# Substitutions in a nanobody against a Georgenia acetyltransferase

The target was a GNAT family acetyltransferase from Georgenia, or possibly one domain of it. The site combined an alanine-rich helical surface, edged with charged residues, and nearby loops.

Target sequence: MTSESSTRAPGRPVRLIEGQAASERAARALAAYFAELDQRFEGGFEQDLLERVPPEEVTPPHGDFLLVTELGTGKVLGCGGVRVLDEGTVELRRMWLVPDVRGQGLGRFLLRALENRARALGGRRVVLSLNRALTEARALYESAGYEPVDAFEENPYVDLFLGKEL

Starting nanobody: EVQLAESGGGLVEPGGSLRLSCAASGRVAAIIRTGWGRQAPGKQRELVATINILGGINYVDSVKGRFTISRDNAKNTVYLQMNSLKPEDTAVYYCNARHLVSAYYIGDSWGQGTQVTVSS

Modelled complex:
Amino acid sequence: MTSESSTRAPGRPVRLIEGQAASERAARALAAYFAELDQRFEGGFEQDLLERVPPEEVTPPHGDFLLVTELGTGKVLGCGGVRVLDEGTVELRRMWLVPDVRGQGLGRFLLRALENRARALGGRRVVLSLNRALTEARALYESAGYEPVDAFEENPYVDLFLGKEL
Amino acid sequence: EVQLAESGGGLVEPGGSLRLSCAASGRVAAIIRTGWGRQAPGKQRELVATINILGGINYVDSVKGRFTISRDNAKNTVYLQMNSLKPEDTAVYYCNARHLVSAYYIGDSWGQGTQVTVSS
Repeated sequence: MTSESSTRAPGRPVRLIEGQAASERAARALAAYFAELDQRFEGGFEQDLLERVPPEEVTPPHGDFLLVTELGTGKVLGCGGVRVLDEGTVELRRMWLVPDVRGQGLGRFLLRALENRARALGGRRVVLSLNRALTEARALYESAGYEPVDAFEENPYVDLFLGKEL
Repeated sequence: EVQLAESGGGLVEPGGSLRLSCAASGRVAAIIRTGWGRQAPGKQRELVATINILGGINYVDSVKGRFTISRDNAKNTVYLQMNSLKPEDTAVYYCNARHLVSAYYIGDSWGQGTQVTVSS
């Protein structure tokens, strides 16, 4: 018997929920994500520097938005989204975990779920931009095989662009 | 849709104090940040104090040390305690909420405003 696989959730029973771009639970998770960004940048972040994404870009077949919830309680533990940029390329966006559950393997679990959704949307490559305030996420992406790529947007809040062939 | 109702404005002498309240209702789960802006006659509206849902607070320099923003989560209410008021603080004060409109679109809602007049 071998148990060297690191693909499992960290022993906390969780559920993935798809198609959540418009749900109230997703709105709360996204509000926390943006509040964290606001808190980490001096003076907050300015609205006119945020990329505006029409709602249809984050619903199938153009994208999706996922929640991770705790079984039993239904508590939202995290979220993340994908959107199709062009043929074969999918952007990962808005990946966020509540602070209480970070460092427990749930990030890798969510990342793999988002990559699977990217494949289902026709993706052969995933790209993402990494906000300078999200240092913990960088280690996760690098350990999952993401590597630096050329910038695909202009954004003063982004330190690094990463990509991975699926 | 987020609705905001302010109260607490009035007339005070220089050096006086006022406390503004802003009760939020509607889709409050979508709120990212709440705050206070003010608009003096002939001037642009400026945000002077903000508090986000994670507790991060910001002030503009002109009010630091005199104004204190706080939040009562149980009541969905944000307060602005204004001390050591100066004639320059005379303005209509508006409650502001930055909130999600959709998964990726952020908007602002503003209240109706409450007048603060600092005059001898």

Every structure and binding outcome here was computed, not measured. Residues are numbered sequentially along each chain, without an antibody scheme.

Initially, binder Ile32 (CDR1), Ile53 and Leu54 (CDR2) and Leu100 (CDR3) covered the surface around target Ala31, Phe34 and Ala35, while binder Arg33 formed a salt bridge with target Asp38. Each round altered the best design so far, and only improvements were carried forward.

## Round 1: arginine 98 to lysine, alanine 103 to phenylalanine

Predicted binding improved with this pair, and both were kept. Binder Lys98 preserved arginine's hydrogen bond to the backbone of target Phe45. Binder Phe103 reached target Leu30, Val58 and Phe65, where alanine had met only Ala21. Covering that hydrophobic patch plausibly helped, though neither substitution was tested alone.

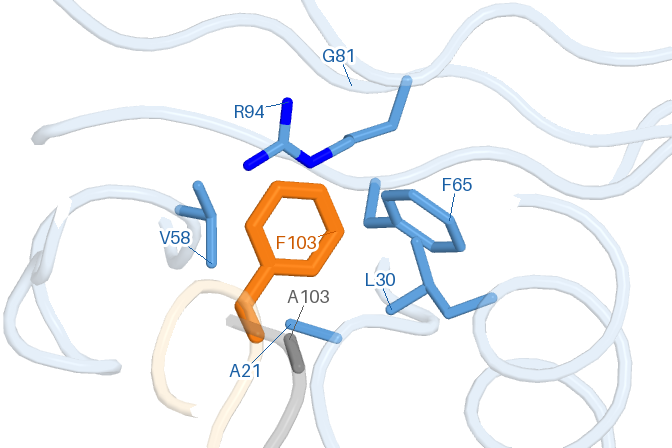
Alanine 103 (gray, old) to phenylalanine (orange, new), with target Ala21, Leu30, Val58 and Phe65 in blue. In every panel, a dashed line is a polar contact in that particular model; some don't hold up in repeat predictions, and the text doesn't count them.

## Round 2: isoleucine 32 to lysine, phenylalanine 103 to lysine

With these applied, expected binding fell sharply, and the complex could not be modelled reliably. Binder Ile32 had rested on target Ala31, Phe34 and Ala35, and Phe103 on its own hydrophobic patch, so burying either new charge was probably costly.

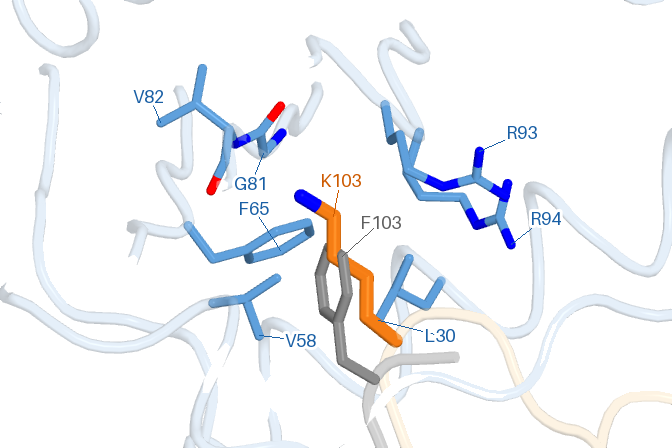
Phenylalanine 103 to lysine, overlaid on the earlier pose, near target Leu30, Val58 and Phe65.

## Round 3: isoleucine 32 to arginine, asparagine 52 to leucine, phenylalanine 103 to valine

Computed affinity dropped far below the best design so far, leaving the pose uncertain. Arginine brought charge to a nonpolar contact, leucine could not reproduce binder Asn52's hydrogen bond to target Asp38, and valine offered less reach. Any of these could have contributed.

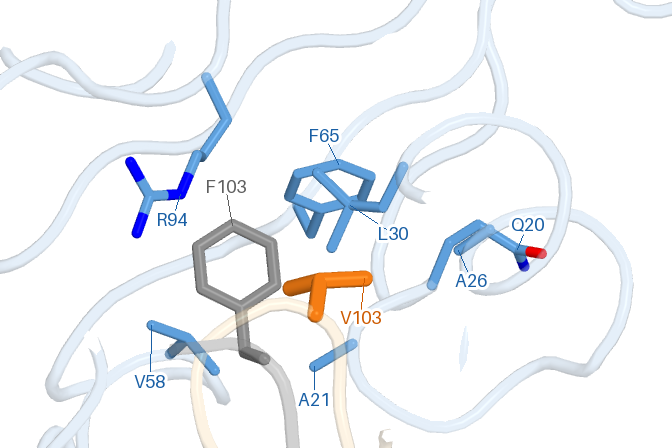
Phenylalanine 103 to valine, near target Leu30, Val58 and Phe65.

## Round 4: isoleucine 32 to lysine, leucine 54 to valine, glycine 56 to leucine

This combination badly hurt predicted binding, and no dependable arrangement emerged. Charge at binder position 32 was again a suspect, but shortening binder Leu54 may also have cost contact with target Ala35, Glu36 and Gln39.

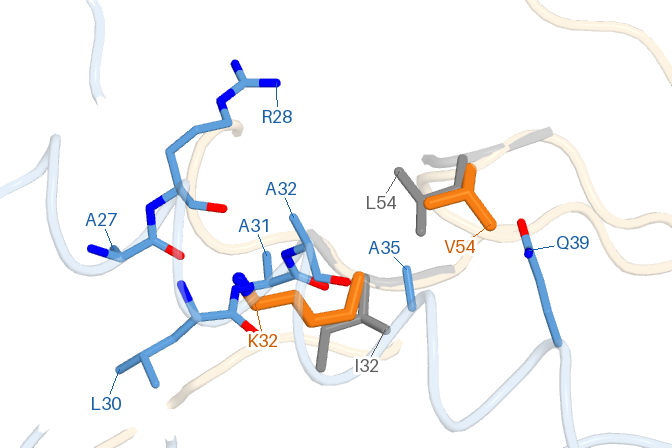
Leucine 54 to valine and isoleucine 32 to lysine, overlaid on the earlier pose, near target Ala31, Ala35 and Gln39.

## Round 5: isoleucine 32 to threonine, leucine 54 to glutamine

Per the model, these greatly impaired recognition, and the nanobody's placement was unresolved. Both exchanged hydrophobic side chains around target Ala35 for neutral polar ones, suggesting that losing nonpolar coverage was damaging even without charge.

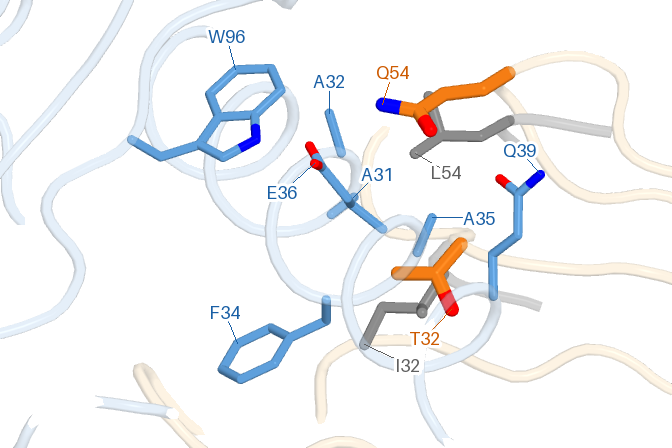
Leucine 54 to glutamine and isoleucine 32 to threonine, near target Phe34, Ala35 and Glu36.

## Round 6: tyrosine 104 to methionine, tyrosine 105 to glutamate

Predicted binding held about level, so neither was adopted. Binder Glu105 replaced packing against target Arg52 with a salt bridge. Meanwhile, hydrogen bonds from binder positions 104 and 98 to target Arg93 and Phe45, respectively, disappeared, perhaps cancelling the gain.

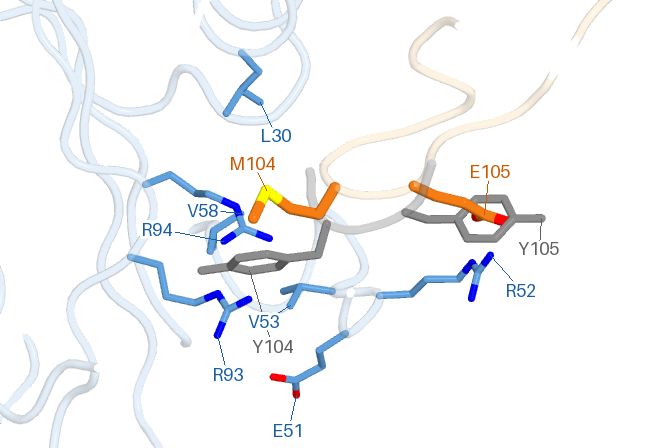
Tyrosine 104 to methionine and tyrosine 105 to glutamate, near target Arg52, Val53 and Arg93.

## Round 7: glycine 55 to leucine, lysine 98 to leucine

With both leucines in place, modelled binding was roughly maintained, and neither was kept. The pose changed, however: binder Leu55 met target Pro55, and binder position 98 left target Phe45 to graze Glu24. The tie therefore said little about tolerance in the original orientation.

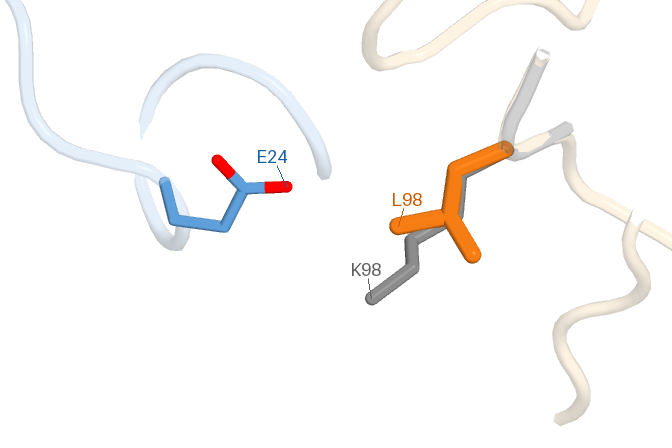
Lysine 98 to leucine near target Glu24, with the old binder overlaid on the new pose.

## Round 8: isoleucine 53 to valine, leucine 54 to glutamate

Computed affinity was greatly diminished. Binder Val53 retained target Ala31 but lost Ala32 and Ala35. Binder Glu54 lay against those two alanines, giving up leucine's contacts with target Glu36 and Gln39. A carboxylate probably suited neither the methyl groups nor the nearby acid.

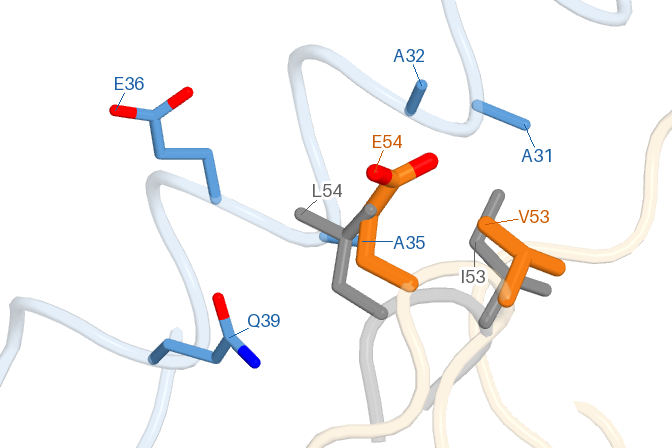
Leucine 54 to glutamate and isoleucine 53 to valine, near target Ala31, Ala32, Ala35 and Glu36.

## Round 9: glycine 56 to alanine, serine 102 to aspartate

This pair helped predicted binding and was carried forward. Binder Ala56 settled against target Gln39, which glycine had only brushed. Binder Asp102 lost serine's contact with target Pro55 and found no steady partner. The added methyl offered one explanation, but its effect was not isolated.

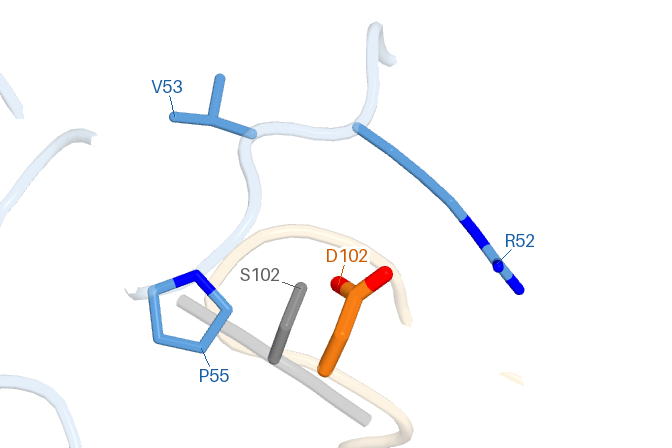
Serine 102 to aspartate, near target Arg52, Val53 and Pro55.

## Round 10: leucine 54 to phenylalanine, tyrosine 105 to phenylalanine

The model indicated impaired recognition. Binder Phe54 added contact with target Ala32, and binder Phe105 stayed against target Arg52. However, binder Asn52 lost its packing and backbone hydrogen bond with target Ala35, possibly because the nearby ring displaced it.

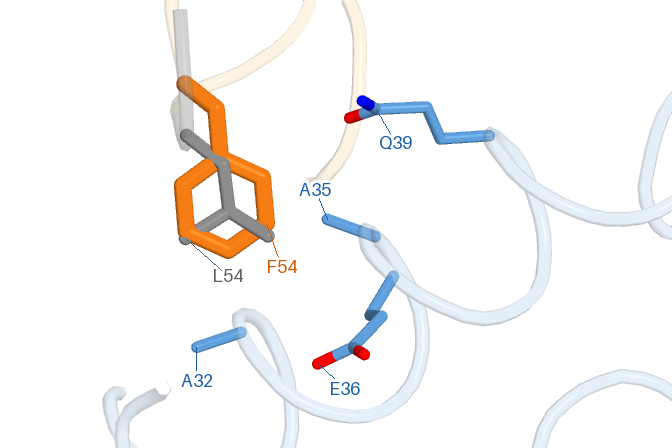
Leucine 54 to phenylalanine, near target Ala32, Ala35 and Glu36.

## Round 11: isoleucine 31 to valine, isoleucine 53 to tyrosine, aspartate 108 to tyrosine

Predicted binding worsened greatly. Binder positions 31 and 108 remained peripheral, but binder Tyr53 lost target Ala31 and binder Leu100 lost target Ala27. Despite gains elsewhere, a ring at 53 may have been too bulky for close seating on the helix.

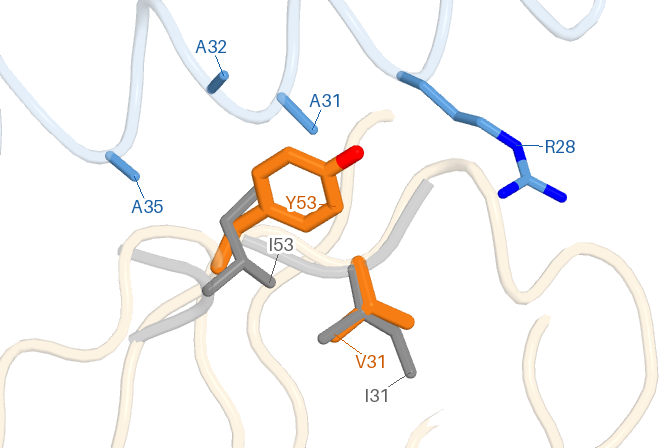
Isoleucine 53 to tyrosine and isoleucine 31 to valine, near target Arg28, Ala31 and Ala32.

## Round 12: alanine 30 to glycine, tyrosine 105 to tryptophan

With these applied, expected binding was enhanced, and both stayed. Binder Trp105 kept the contact with target Arg52, where a broader ring could favor cation–π interaction. Near the new glycine, binder Ala29 gained target Arg28, while binder Arg27 lost its salt bridge to target Glu24. Binder Asn52 also lost its hydrogen bond to target Ala35, so contacts alone did not settle the cause.

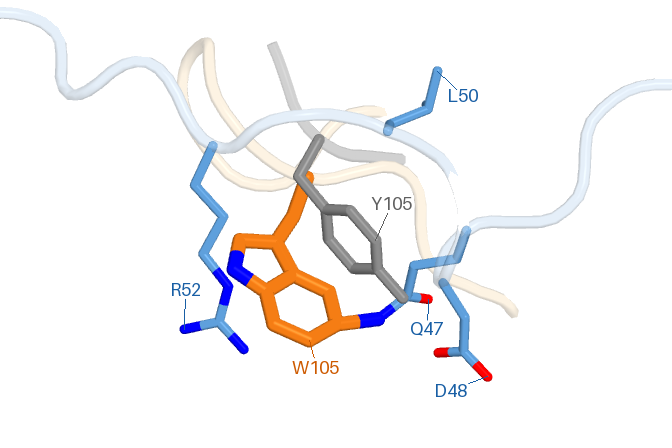
Tyrosine 105 to tryptophan, near target Leu50 and Arg52.

## Round 13: isoleucine 31 to aspartate, tyrosine 104 to tryptophan

Computed affinity diminished. Binder Trp104 spread beyond target Val53 to residues including Leu30, Val58 and Phe65. Yet binder Ala29, Ile53 and Ala56 lost target Arg28, Ala31 and Gln39, respectively. Either the larger ring or the new charge may have unsettled the fit along the helix.

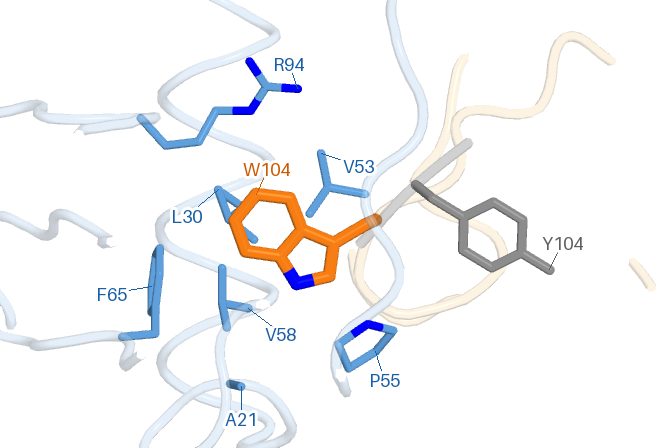
Tyrosine 104 to tryptophan, near target Leu30, Val53, Val58 and Phe65.

## Round 14: tryptophan 105 to histidine, isoleucine 106 to leucine

These substitutions hurt predicted binding. Binder His105 offered target Arg52 a smaller ring, while binder Leu106 kept target Phe34 but traded Leu50 for Gln47. Both plausibly reduced useful packing.

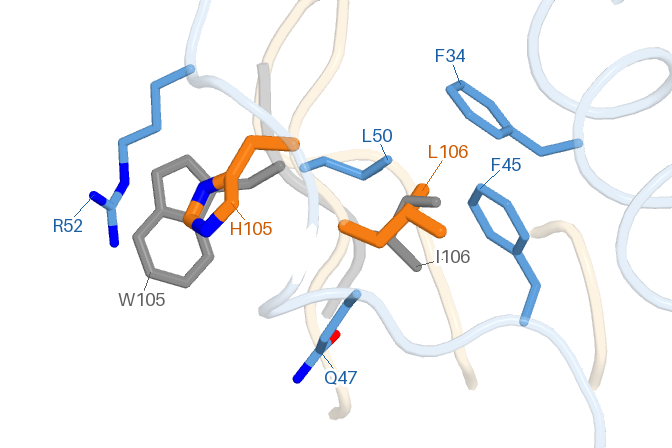
Isoleucine 106 to leucine and tryptophan 105 to histidine, near target Phe34, Leu50 and Arg52.

## Round 15: isoleucine 32 to phenylalanine, aspartate 108 to leucine

Per the model, recognition suffered. Binder Phe32 kept isoleucine's partners and added target Asp38, while binder position 108 lost its faint contact with target Gln47. The contacts gave no clear explanation, although crowding by the ring was possible.

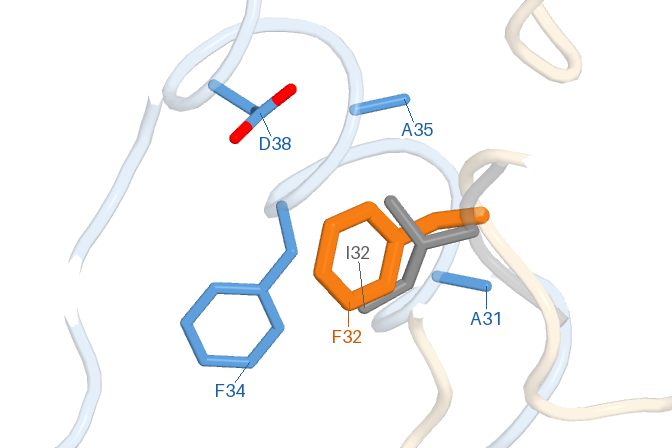
Isoleucine 32 to phenylalanine, near target Ala31, Phe34, Ala35 and Asp38.

## Round 16: asparagine 52 to tryptophan, aspartate 102 to arginine

Predicted binding worsened severely, with no trustworthy pose. Binder Asn52 had fitted against target Ala35 and hydrogen-bonded to Gln39, a space probably too tight for tryptophan. The charge reversal at binder position 102 could also have mattered.

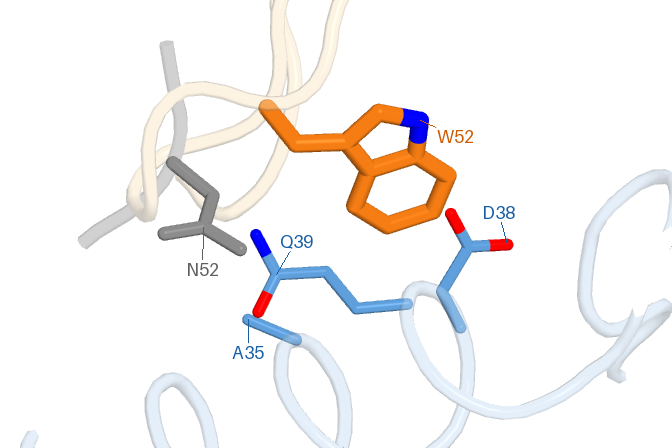
Asparagine 52 to tryptophan, near target Ala35, Asp38 and Gln39.

## Round 17: arginine 33 to lysine, tyrosine 104 to alanine, glycine 107 to alanine

With all three applied, modelled binding was about unchanged, and none was retained. Binder Lys33 preserved the salt bridge to target Asp38, although binder Lys98 lost its own. Binder Ala104 still reached target Val53, suggesting that the tyrosine ring was dispensable.

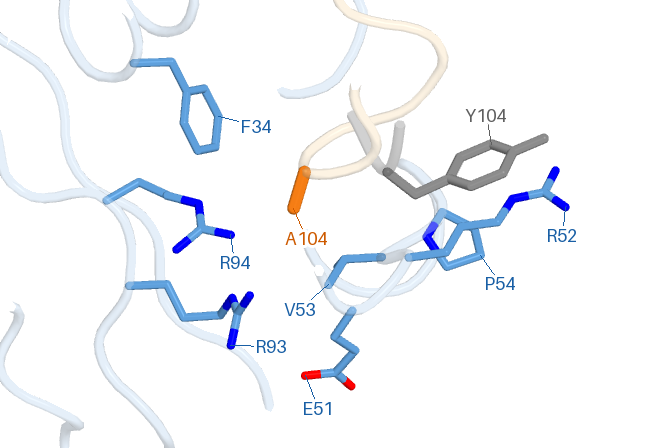
Tyrosine 104 to alanine, near target Arg52, Val53 and Pro54.

## Round 18: phenylalanine 103 to asparagine, tyrosine 104 to serine, isoleucine 106 to phenylalanine

Computed affinity improved, and all three were kept. Binder Asn103 gave up target Val58 and Phe65 but hydrogen-bonded to the backbone of target Ala21 and Ser23. Binder Ser104 shifted from target Val53 to Pro54, and binder Phe106 added target Phe45 and Gln47 to Phe34 and Leu50. Polar bonding to the loop and fuller aromatic packing may have worked together.

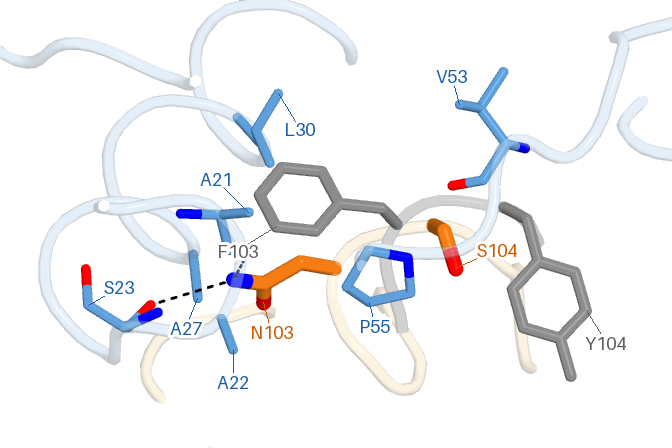
Phenylalanine 103 to asparagine and tyrosine 104 to serine, near target Ala21, Ser23 and Val53.

## What this target wants from a binder

Round 18 gave the best design overall, with a confidently modelled interface and far better predicted binding than the start. It carried Gly30, Ala56, Lys98, Asp102, Asn103, Ser104, Trp105 and Phe106.

Final nanobody: EVQLAESGGGLVEPGGSLRLSCAASGRVAGIIRTGWGRQAPGKQRELVATINILGAINYVDSVKGRFTISRDNAKNTVYLQMNSLKPEDTAVYYCNAKHLVDNSWFGDSWGQGTQVTVSS

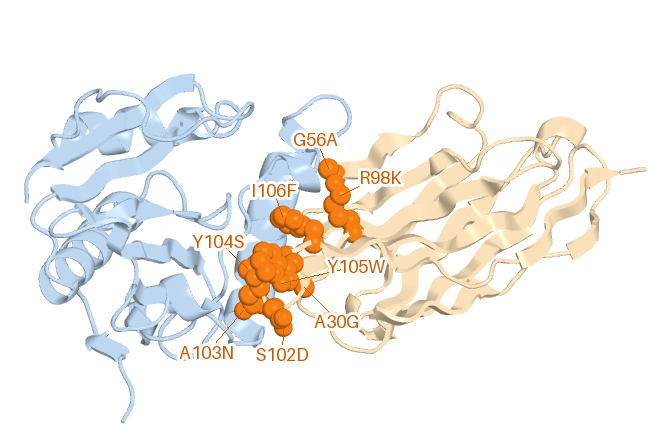
The final complex, with the target pale blue, the binder pale orange and substituted side chains as orange spheres.

The predictions favored aliphatic side chains at binder positions 32, 53 and 54, covering the target's alanine-rich helix alongside Leu100, which was never varied. At the polar edge, they favored positive binder residues at 33 and 98 facing target Asp38, with compact Asn52 and Ala56 beside target Gln39.

In CDR3, the preferred design placed Trp105 against target Arg52 and Phe106 among target Phe34, Phe45 and Leu50. Binder position 103 accommodated either a hydrophobic ring or a backbone-bonding amide, and 104 could be small.

The predictions argued against charged or polar replacements at binder positions 32 and 54, and against bulky rings at 32 and 52 through 54. Because every round combined substitutions, these preferences remain inferences.